A designed minibinder on the N-terminal domain of GspE

The target is the N-terminal domain of GspE, the type II secretion system protein, from Atribacterota. Every structure and every outcome described here was computed; none was measured in an assay.

Target sequence: MMEEQEDKKGHEKLGEILIHYKIITPEQLEEGLKIQKNKGKRIGETLISLMMVTQDEINWVLGKQLNIPYVQIKVENIDIQLSKNISEDTLRKFKALPIMELNDELVVAMADPTDEEAVEAIKEITQRKLKYVLASFKNIDETIDRIFHYKDNY
Starting binder sequence: HEEDRKKDIVIFFIRMIKAFFESAFEEDEDEDEDDFEPGPNGNNLRHLMELFIEIFERMLKSGKITNAKIQFLIFLLEEMFEVLYEVLQ

Predicted complex (target, then binder):
């Protein structure tokens, strides 16, 4: 019984952390995973859209677990050329937003730094060790829009 | 001489800011992992200060001080004061 759950949960670290802190139940995570597959969203976004967790709860849990801050990113506070060198589709898919280079590291805002697929994708593309800050899913999406689709029609 | 003095003064000022924020938001070292209460996050203030100090020290040690790094450090200070303001209301 216990070993079977470990295999099924190896890819959903955020969900496991939320269960550990008793913010969601295993049944809620199971429902979120089913809906995630249909929508193509990250599990954290899906759980928020289902009203099972708030963005603030995710920020607190991940900040505590990983010892990193949550920030509200603005376009003027980041090196946008780093984003343009990666691609809009990749940044949006993985909910990641590079901020600056710091020696051999890349400081990156992520909605879920426990998402191993996202982390490995950004590491592979940038060839950098990553240092994280947290930003909300919405903040990252809106900032990506500003970087790639800014409408300066005046 | 004077460049080292300027670095020492800035580091001292940063340490004073860190001490001020830590006294305003004491860390709860016996925090219960099973309980969670959302709200203004004193732990986020600590994390912001730790990141600020780390980036600042690495920038000084490398000797590569860029406008982009300074702008991000200023941004982190703004985030810290916003957290402090929200908690003190």
């Amino acid at each position: 019984m216990m070993e079977e759950q470990e295999d099924k949960k190896g890819h959903e670290k955020l969900g496991e952390i939320l269960i550990h802190y008793k913010i969601i139940t295993p049944e809620q995570l199971e429902e979120g995973l089913k809906i995630q597959k249909n929508k193509g969203k990250r599990i954290g976004e899906t759980l928020i859209s289902l009203m099972m967790v708030t963005q603030d709860e995710i920020n607190w849990v991940l900040g505590k677990q990983l010892n990193i801050p949550y920030v509200q990113i603005k376009v003027e506070n980041i090196d946008i050329q780093l984003s343009k060198n990666i691609s809009e589709d990749t940044l949006r898919k993985f909910k990641a937003l590079p901020i600056m280079e710091l020696n051999d590291e890349l400081v990156v805002a992520m909605a879920d730094p426990t998402d191993e697929e996202a982390v490995e994708a950004i590491k592979e593309i940038t060839q950098r060790k990553l240092k994280y800050v947290l930003a909300s899913f919405k903040n990252i999406d809106e900032t990506i829009d500003r970087i790639f689709h800014y409408k300066d029609n005046y | 001489h004077e460049e080292d003095r300027k670095k020492d003064i800035v580091i001292f000022f940063i340490r004073m800011i860190k001490a001020f924020f830590e006294s305003a938001f004491e860390e709860d070292e016996d925090e219960d992992e099973d309980d969670f209460e959302p709200g203004p996050n004193g732990n986020n203030l600590r994390h912001l200060m730790e990141l600020f100090i780390e980036i600042f020290e690495r920038m000084l040690k490398s000797g590569k001080i860029t406008n982009a790094k300074i702008q991000f450090l200023i941004f982190l200070l703004e985030e810290m004061f916003e957290v402090l303001y929200e908690v003190l209301q």

The binder was a small helical protein of 89 residues that met the target mainly through its second and third helices. In the modelled complex, helix 2 ran past the target's loop at N67, I68, P69 and Y70. There the binder's H47, L48 and L51 packed on P69, and its N44 hydrogen-bonded to the backbone of Y70. Further along, the binder's E54 paired with the target's K131, and its R58 with D104 and E105. Helix 3 placed K69 and F72 against the strand residues I99 and M100, F75 against the loop from V71 to I73, and E79 beside V71 and Q72. The loop before helix 2 laid F36 on I23, E57 and W60. The site was thus a mixture of greasy patches, exposed backbone and scattered charges. Each variant below was built on the best design so far, called the reference, and replaced it only if predicted to bind better.

The I55->M + E79->D variant was predicted to bind the target far worse than the reference, which therefore stayed in place. In the reference, I55 on helix 2 packed on the target's L102, while E79 on helix 3 packed on V71 and hydrogen-bonded to the backbone of Q72. Aspartate kept glutamate's charge on a shorter side chain, and methionine kept I55 greasy. The variant's modelled pose was too uncertain to show which contacts survived, so the size of the drop went unexplained.

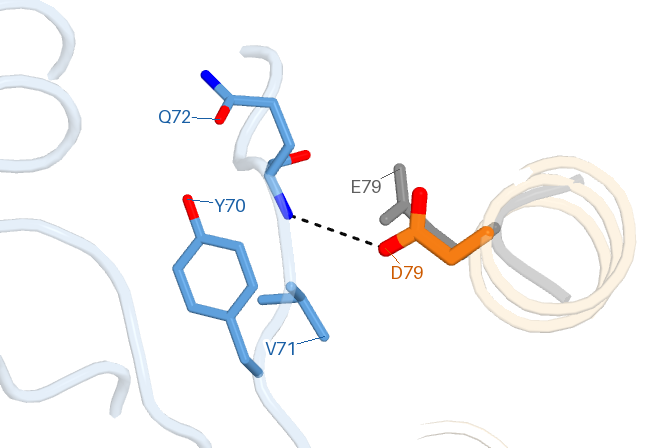
E79->D on the binder, with the old side chain in gray, the new one in orange and the target's Y70, V71 and Q72 in blue. These views use one predicted model apiece and draw its polar contacts as dashes; a bond that most other predictions lack is treated as absent in the text.

Introducing N41->I + L51->W into the binder was predicted to lower its affinity for the target, and the reference was kept. Both residues lay on helix 2. N41 had no lasting contact with the target, whereas L51 packed on P69 and K131. Tryptophan is much larger than leucine, and may have been too bulky for that spot. This is only an inference, since the variant's placement could not be trusted and the two mutations were not separated.

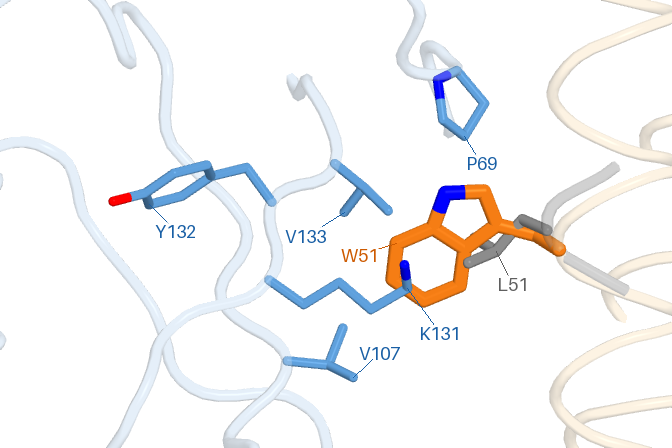
L51->W on the binder, near the target's P69, V107, K131, Y132 and V133.

Set against the reference, the substitutions L48->I + L76->M were predicted to underperform it, so they were not carried forward. On helix 2, I48 still packed on the target's P69, as L48 had. On helix 3, L76 had made only a marginal contact with V71, and M76 made none that held. The binder's E79 also stopped packing on V71. The weakened contact with V71 may have contributed, but the pair does not show which mutation was responsible.

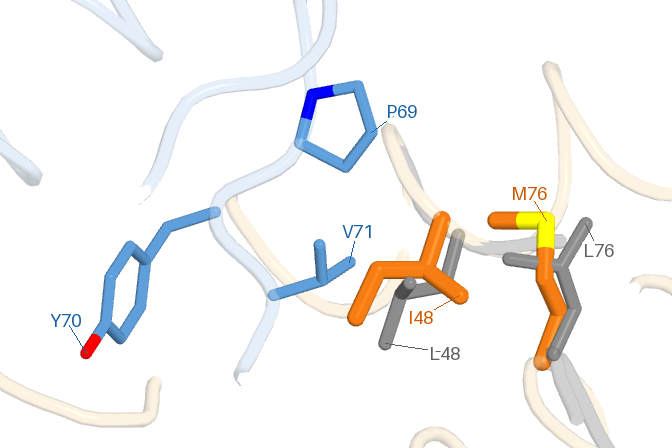
L48->I and L76->M on the binder, near the target's P69, Y70 and V71.

The modelling's best guess was that H47->L + E79->N strengthens binding, and this variant became the new reference. L47 on helix 2 packed on the target's N67, I68 and P69, just as H47 had, but with a fully greasy side chain that probably suited I68 and P69 better. On helix 3, N79 was uncharged and as short as aspartate, yet it kept both the packing on V71 and the hydrogen bond to the backbone of Q72. The binder's F36 lost its packing on W60. The share owed to each mutation is unknown.

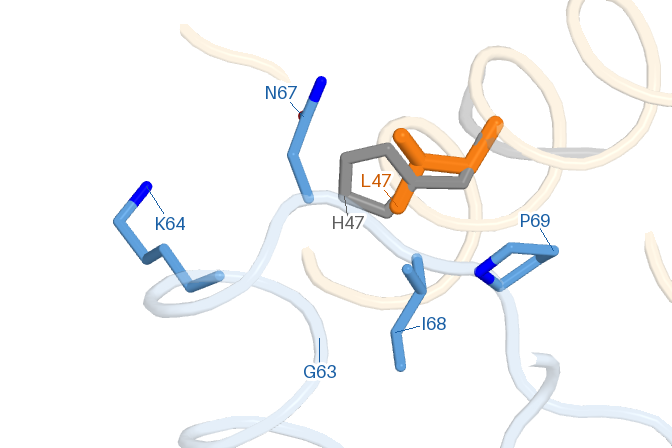
H47->L on the binder, near the target's G63, K64, N67, I68 and P69.

Change: L47->F + L48->Y. Predicted effect on the binder's hold on the target: much looser, so the reference stood. These neighbors on helix 2 had both packed on P69, with L47 also touching N67 and I68. The mutations put two large aromatic rings where two leucines had been. Crowding is a plausible cause, but the model gave no dependable placement for either ring, so no contacts can be cited for it.

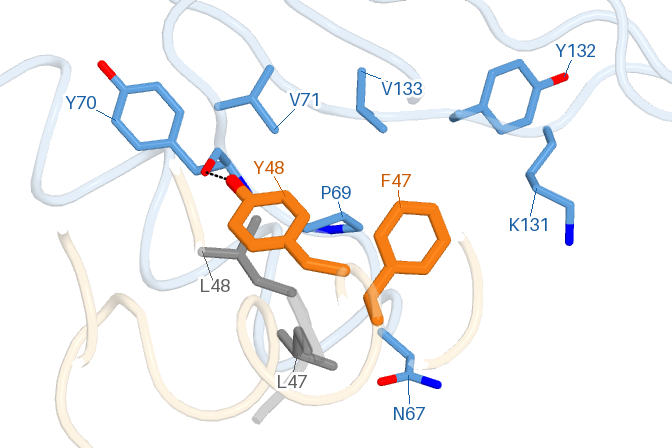
L47->F and L48->Y on the binder, near the target's N67, P69, Y70, V71, K131, Y132 and V133.

Honestly, the E54->D + A68->F mutant looked like a step backward in the predictions, and the reference was unchanged. On helix 2, D54 kept the salt bridge to the target's K131 and no longer sat close to the like-charged E105. On helix 3, A68 had only grazed D79, while F68 packed on I78 and D79. Elsewhere, N79 lost its packing on V71. A greasy ring beside a charged aspartate is a poor match, which may be part of the reason.

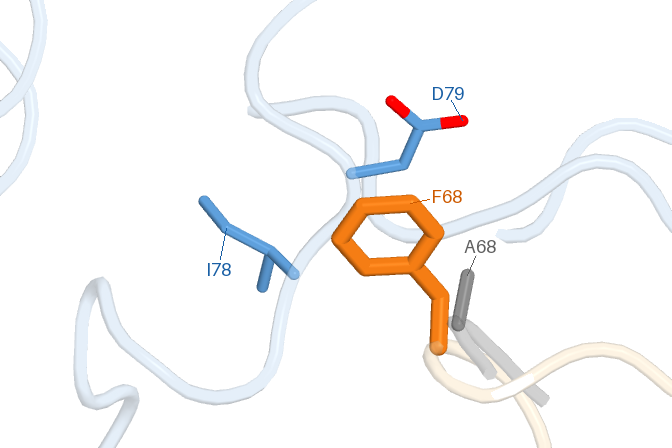
A68->F on the binder, near the target's I78 and D79.

The L47->S + N79->Q variant was predicted to bind the target worse than the reference, which was retained. S47 still packed on I68 and P69 but lost N67. On helix 3, Q79 only skimmed Y70, V71 and Q72, without the hydrogen bond that N79 had made to the backbone of Q72. The binder's F36 regained packing on I23 and W60, evidently not enough to compensate. Serine's small, polar side chain offers little to a greasy patch, though the loss at position 79 may have mattered as much.

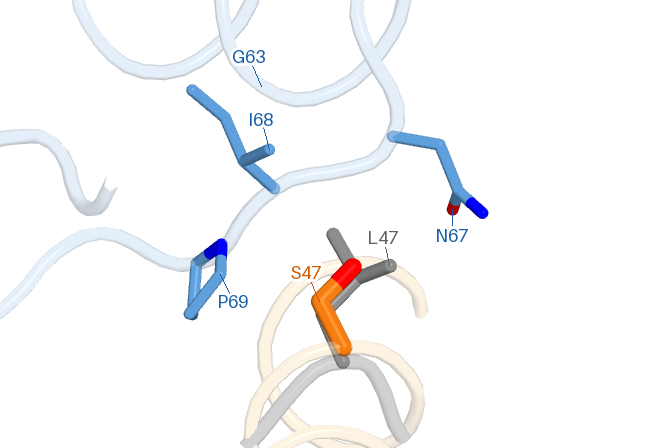
L47->S on the binder, near the target's G63, N67, I68 and P69.

Introducing L48->I + F75->L into the binder was predicted to raise its affinity for the target, giving a new reference. I48 packed on V71 as well as P69. On helix 3, L75 gave up F75's contacts with V71 and Q72 but kept I73 and N77. Nearby, the binder's Q71 now packed on and hydrogen-bonded to N77, and its E78 formed a salt bridge with K74. The smaller leucine may have left room for these neighbors. L48->I had also appeared in a weaker pair, so its own effect remained open.

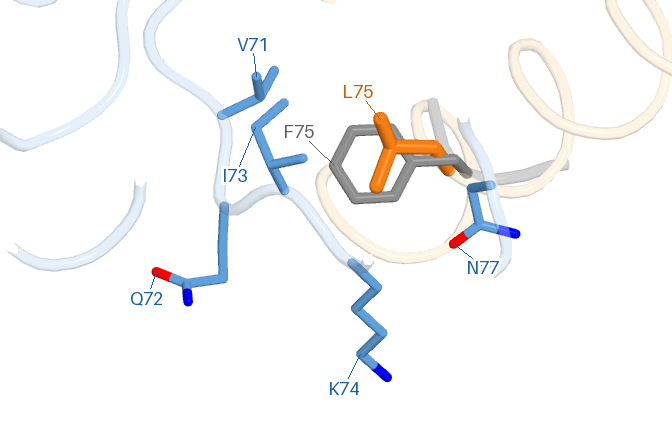
F75->L on the binder, near the target's V71, Q72, I73, K74 and N77.

Set against the reference, the substitutions P40->L + N41->I were predicted to outperform it, and they were carried forward. At the start of helix 2, P40 had packed on W60 alone, whereas L40 packed on Y21, W60, V61 and K64. I41 packed on W60, where N41 had made no steady contact, and the binder's N44 joined them there. The costs were E37's salt bridge with K64, I48's packing on P69 and L51's on K131. Two greasy side chains beside the aromatic W60 probably outweighed those losses.

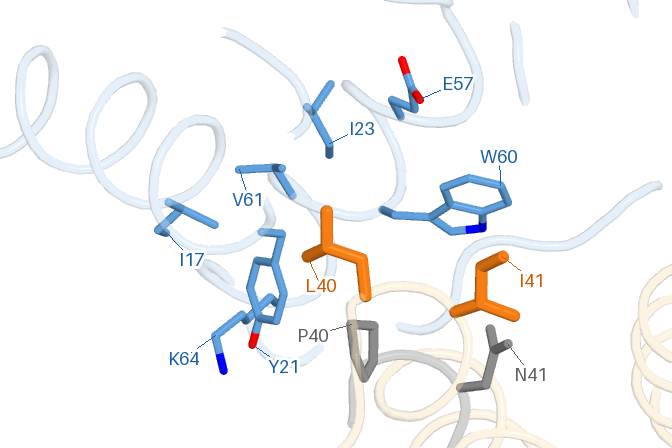
P40->L and N41->I on the binder, with the old binder laid onto the new pose, near the target's I17, Y21, I23, E57, W60, V61 and K64.

The modelling's best guess was that L51->I + F72->M weakens binding, and by a large margin, so the reference held. I51 on helix 2 kept P69 and gained K131. On helix 3, F72 had packed on I99, M100 and V107, and M72 lost V107. The binder's R58 also lost its salt bridge with E105, and K69 its packing on M100. Losing the broad aromatic ring at position 72 may have loosened this end, though L51->I could have contributed.

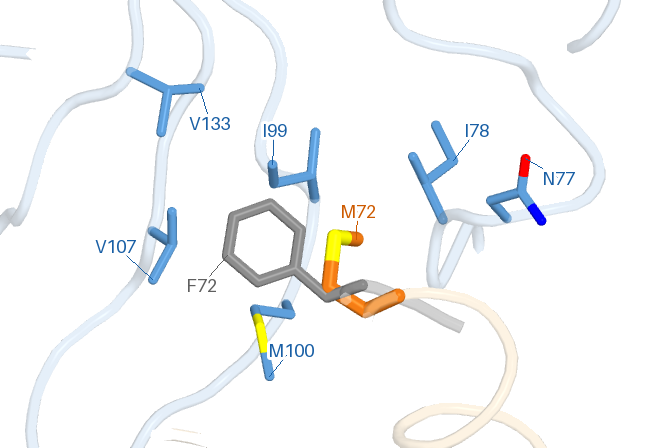
F72->M on the binder, near the target's N77, I78, I99, M100, V107 and V133.

Change: I55->V + A68->K. Predicted effect on the binder's hold on the target: neither tighter nor looser, so the reference stayed. V55 on helix 2 packed on L102, which I55 had only grazed. On helix 3, K68 packed on D79 and formed a salt bridge with it, where A68 had lightly touched M100. Opposite charges suit each other, but the gain may have been offset by the cost of stripping water from both groups.

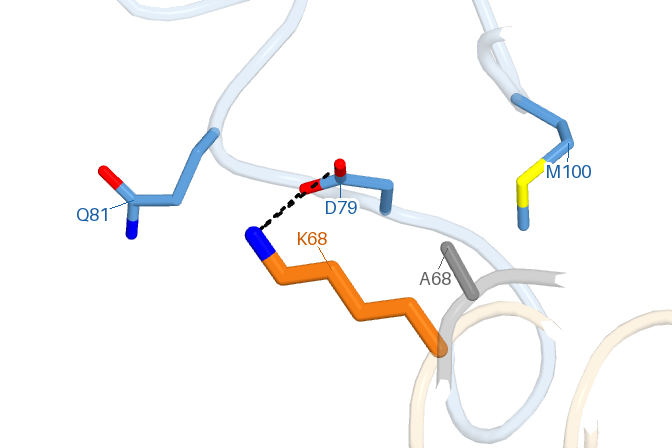
A68->K on the binder, near the target's D79, Q81 and M100.

Honestly, the F36->G + G39->K mutant looked like a step backward in the predictions, and the reference was kept. Both residues lay in the loop before helix 2. F36 no longer had a steady target contact to lose, and G39 had only brushed Y21, a touch that K39 did not keep. The visible damage was next door, where the binder's L40 lost Y21, V61 and K64. A long, charged side chain at position 39 may have disturbed L40, but F36->G could also have played a part.

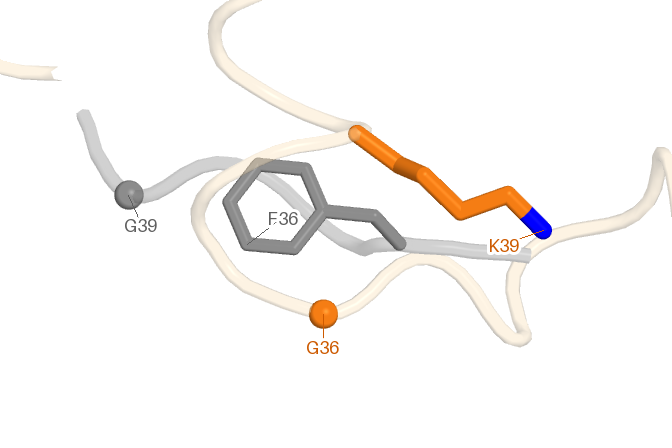
F36->G and G39->K on the binder, with the old binder laid onto the new pose and no target residue close enough to be drawn.

The I41->G + F72->I variant was predicted to bind the target worse than the reference, which remained. G41 lost I41's packing on W60, as expected for a residue with no side chain. I72 kept I99 and M100 but lost V107. The binder's L40 again lost Y21, V61 and K64, while F36 gained I23, I48 regained P69 and L51 regained K131. Both mutations removed greasy surface, so either could account for the result.

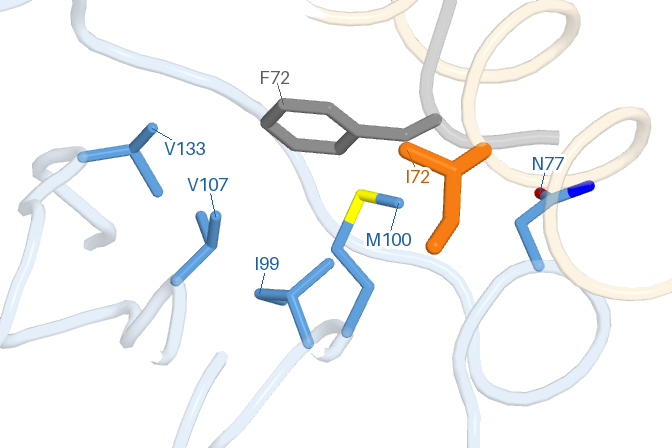
F72->I on the binder, near the target's N77, I99, M100, V107 and V133.

Introducing L40->M + N43->R into the binder was predicted to lower its affinity for the target, leaving the reference in place. M40 kept W60 but lost Y21, V61 and K64. R43, also on helix 2, gained a hydrogen bond to N67 but sat close to the target's K64. Repulsion between those two positive charges may have cost more than the new bond returned. The binder's N44 also lost its packing on W60.

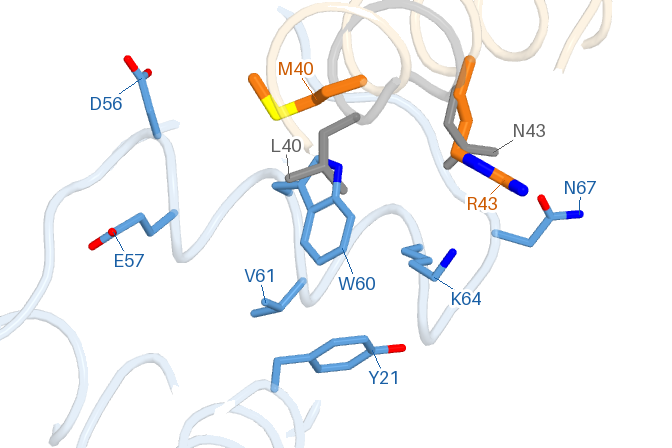
L40->M and N43->R on the binder, near the target's Y21, D56, E57, W60, V61, K64 and N67.

Set against the reference, the substitutions G39->K + Q71->N were predicted to underperform it, and they were dropped. On helix 3, N71 still packed on N77, but the hydrogen bond to N77 now came from the binder's backbone instead of the Q71 side chain. K39 lost the light touch on Y21, and L40 lost Y21, V61 and K64, as it had when lysine was first placed at position 39. That repetition points toward G39->K, without proving it.

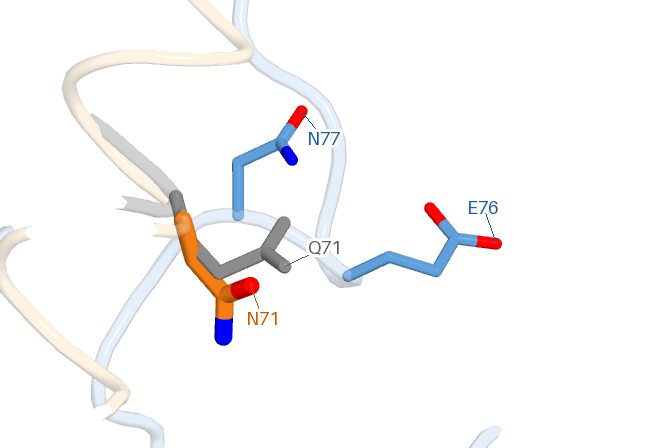
Q71->N on the binder, near the target's E76 and N77.

The modelling's best guess was that E37->D + L75->S leaves binding about unchanged, so the reference was not replaced. In the loop before helix 2, D37 kept the hydrogen bond to Y21 and also packed on it. On helix 3, S75 lost I73 but still packed on N77. The small, polar serine gave up greasy contact, and the gain at Y21 may have balanced that loss.

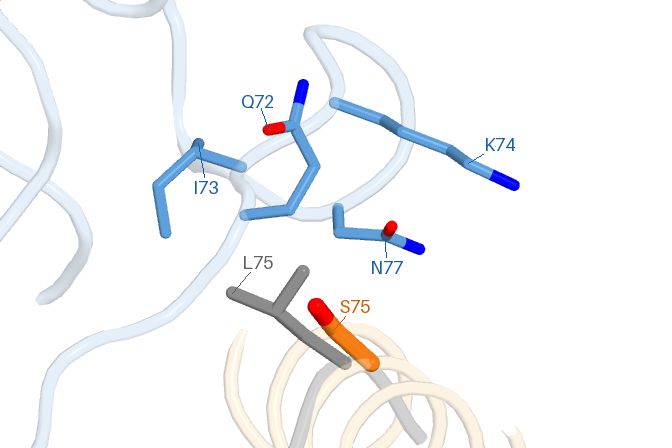
L75->S on the binder, near the target's Q72, I73, K74 and N77.

Change: G39->S + N44->T. Predicted effect on the binder's hold on the target: looser, so the reference stood. On helix 2, N44 had packed on W60 and Y70 and hydrogen-bonded to the backbone of Y70; T44 kept only W60. Threonine lacks asparagine's amide group, which may explain the lost bond. S39 also lost the slight contact that G39 had made with Y21, so the blame may be shared.

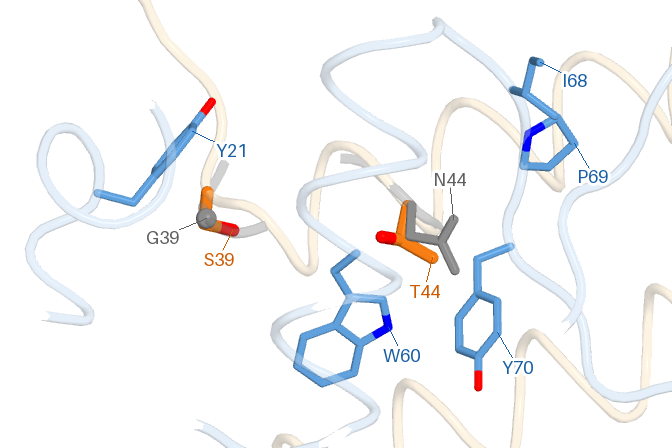
N44->T and G39->S on the binder, near the target's Y21, W60, I68, P69 and Y70.

The best design was therefore the one that introduced P40->L + N41->I. It also carried H47->L, L48->I, F75->L and E79->N, and it was predicted to bind far better than the starting design.

Final binder sequence: HEEDRKKDIVIFFIRMIKAFFESAFEEDEDEDEDDFEPGLIGNNLRLIMELFIEIFERMLKSGKITNAKIQFLILLLENMFEVLYEVLQ

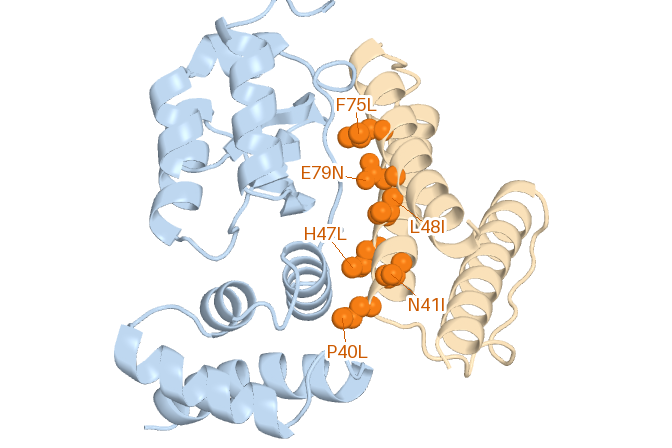
The whole final complex, with the target in pale blue, the binder in pale orange and the side chains that differ from the start as orange spheres.

For this target, the predictions favor a binder that opens helix 2 with greasy side chains: leucine at 40 and isoleucine at 41, gathered around the target's W60. Leucine at 47 suits N67, I68 and P69; serine and phenylalanine there both appeared in weaker variants. Isoleucine is acceptable at 48, and leucine was the best residue seen at 51. N44 is worth keeping for its hydrogen bond to the backbone of Y70. On helix 3, phenylalanine at 72 is favored over methionine or isoleucine for reaching I99, M100 and V107, while position 75 seems tolerant. Asparagine at 79 held V71 and Q72 where glutamine did not.

Charges should answer the target's own: E54 faces K131, R58 faces E105 and E78 faces K74, although these pairings were hardly tested. The predictions advise against adding positive charge near K64, large aromatic rings at 47 and 48, or any replacement of G39, since all three variants that changed it fared worse. Most of these lessons come from paired mutations, so they are leads to be tested one at a time, not settled rules.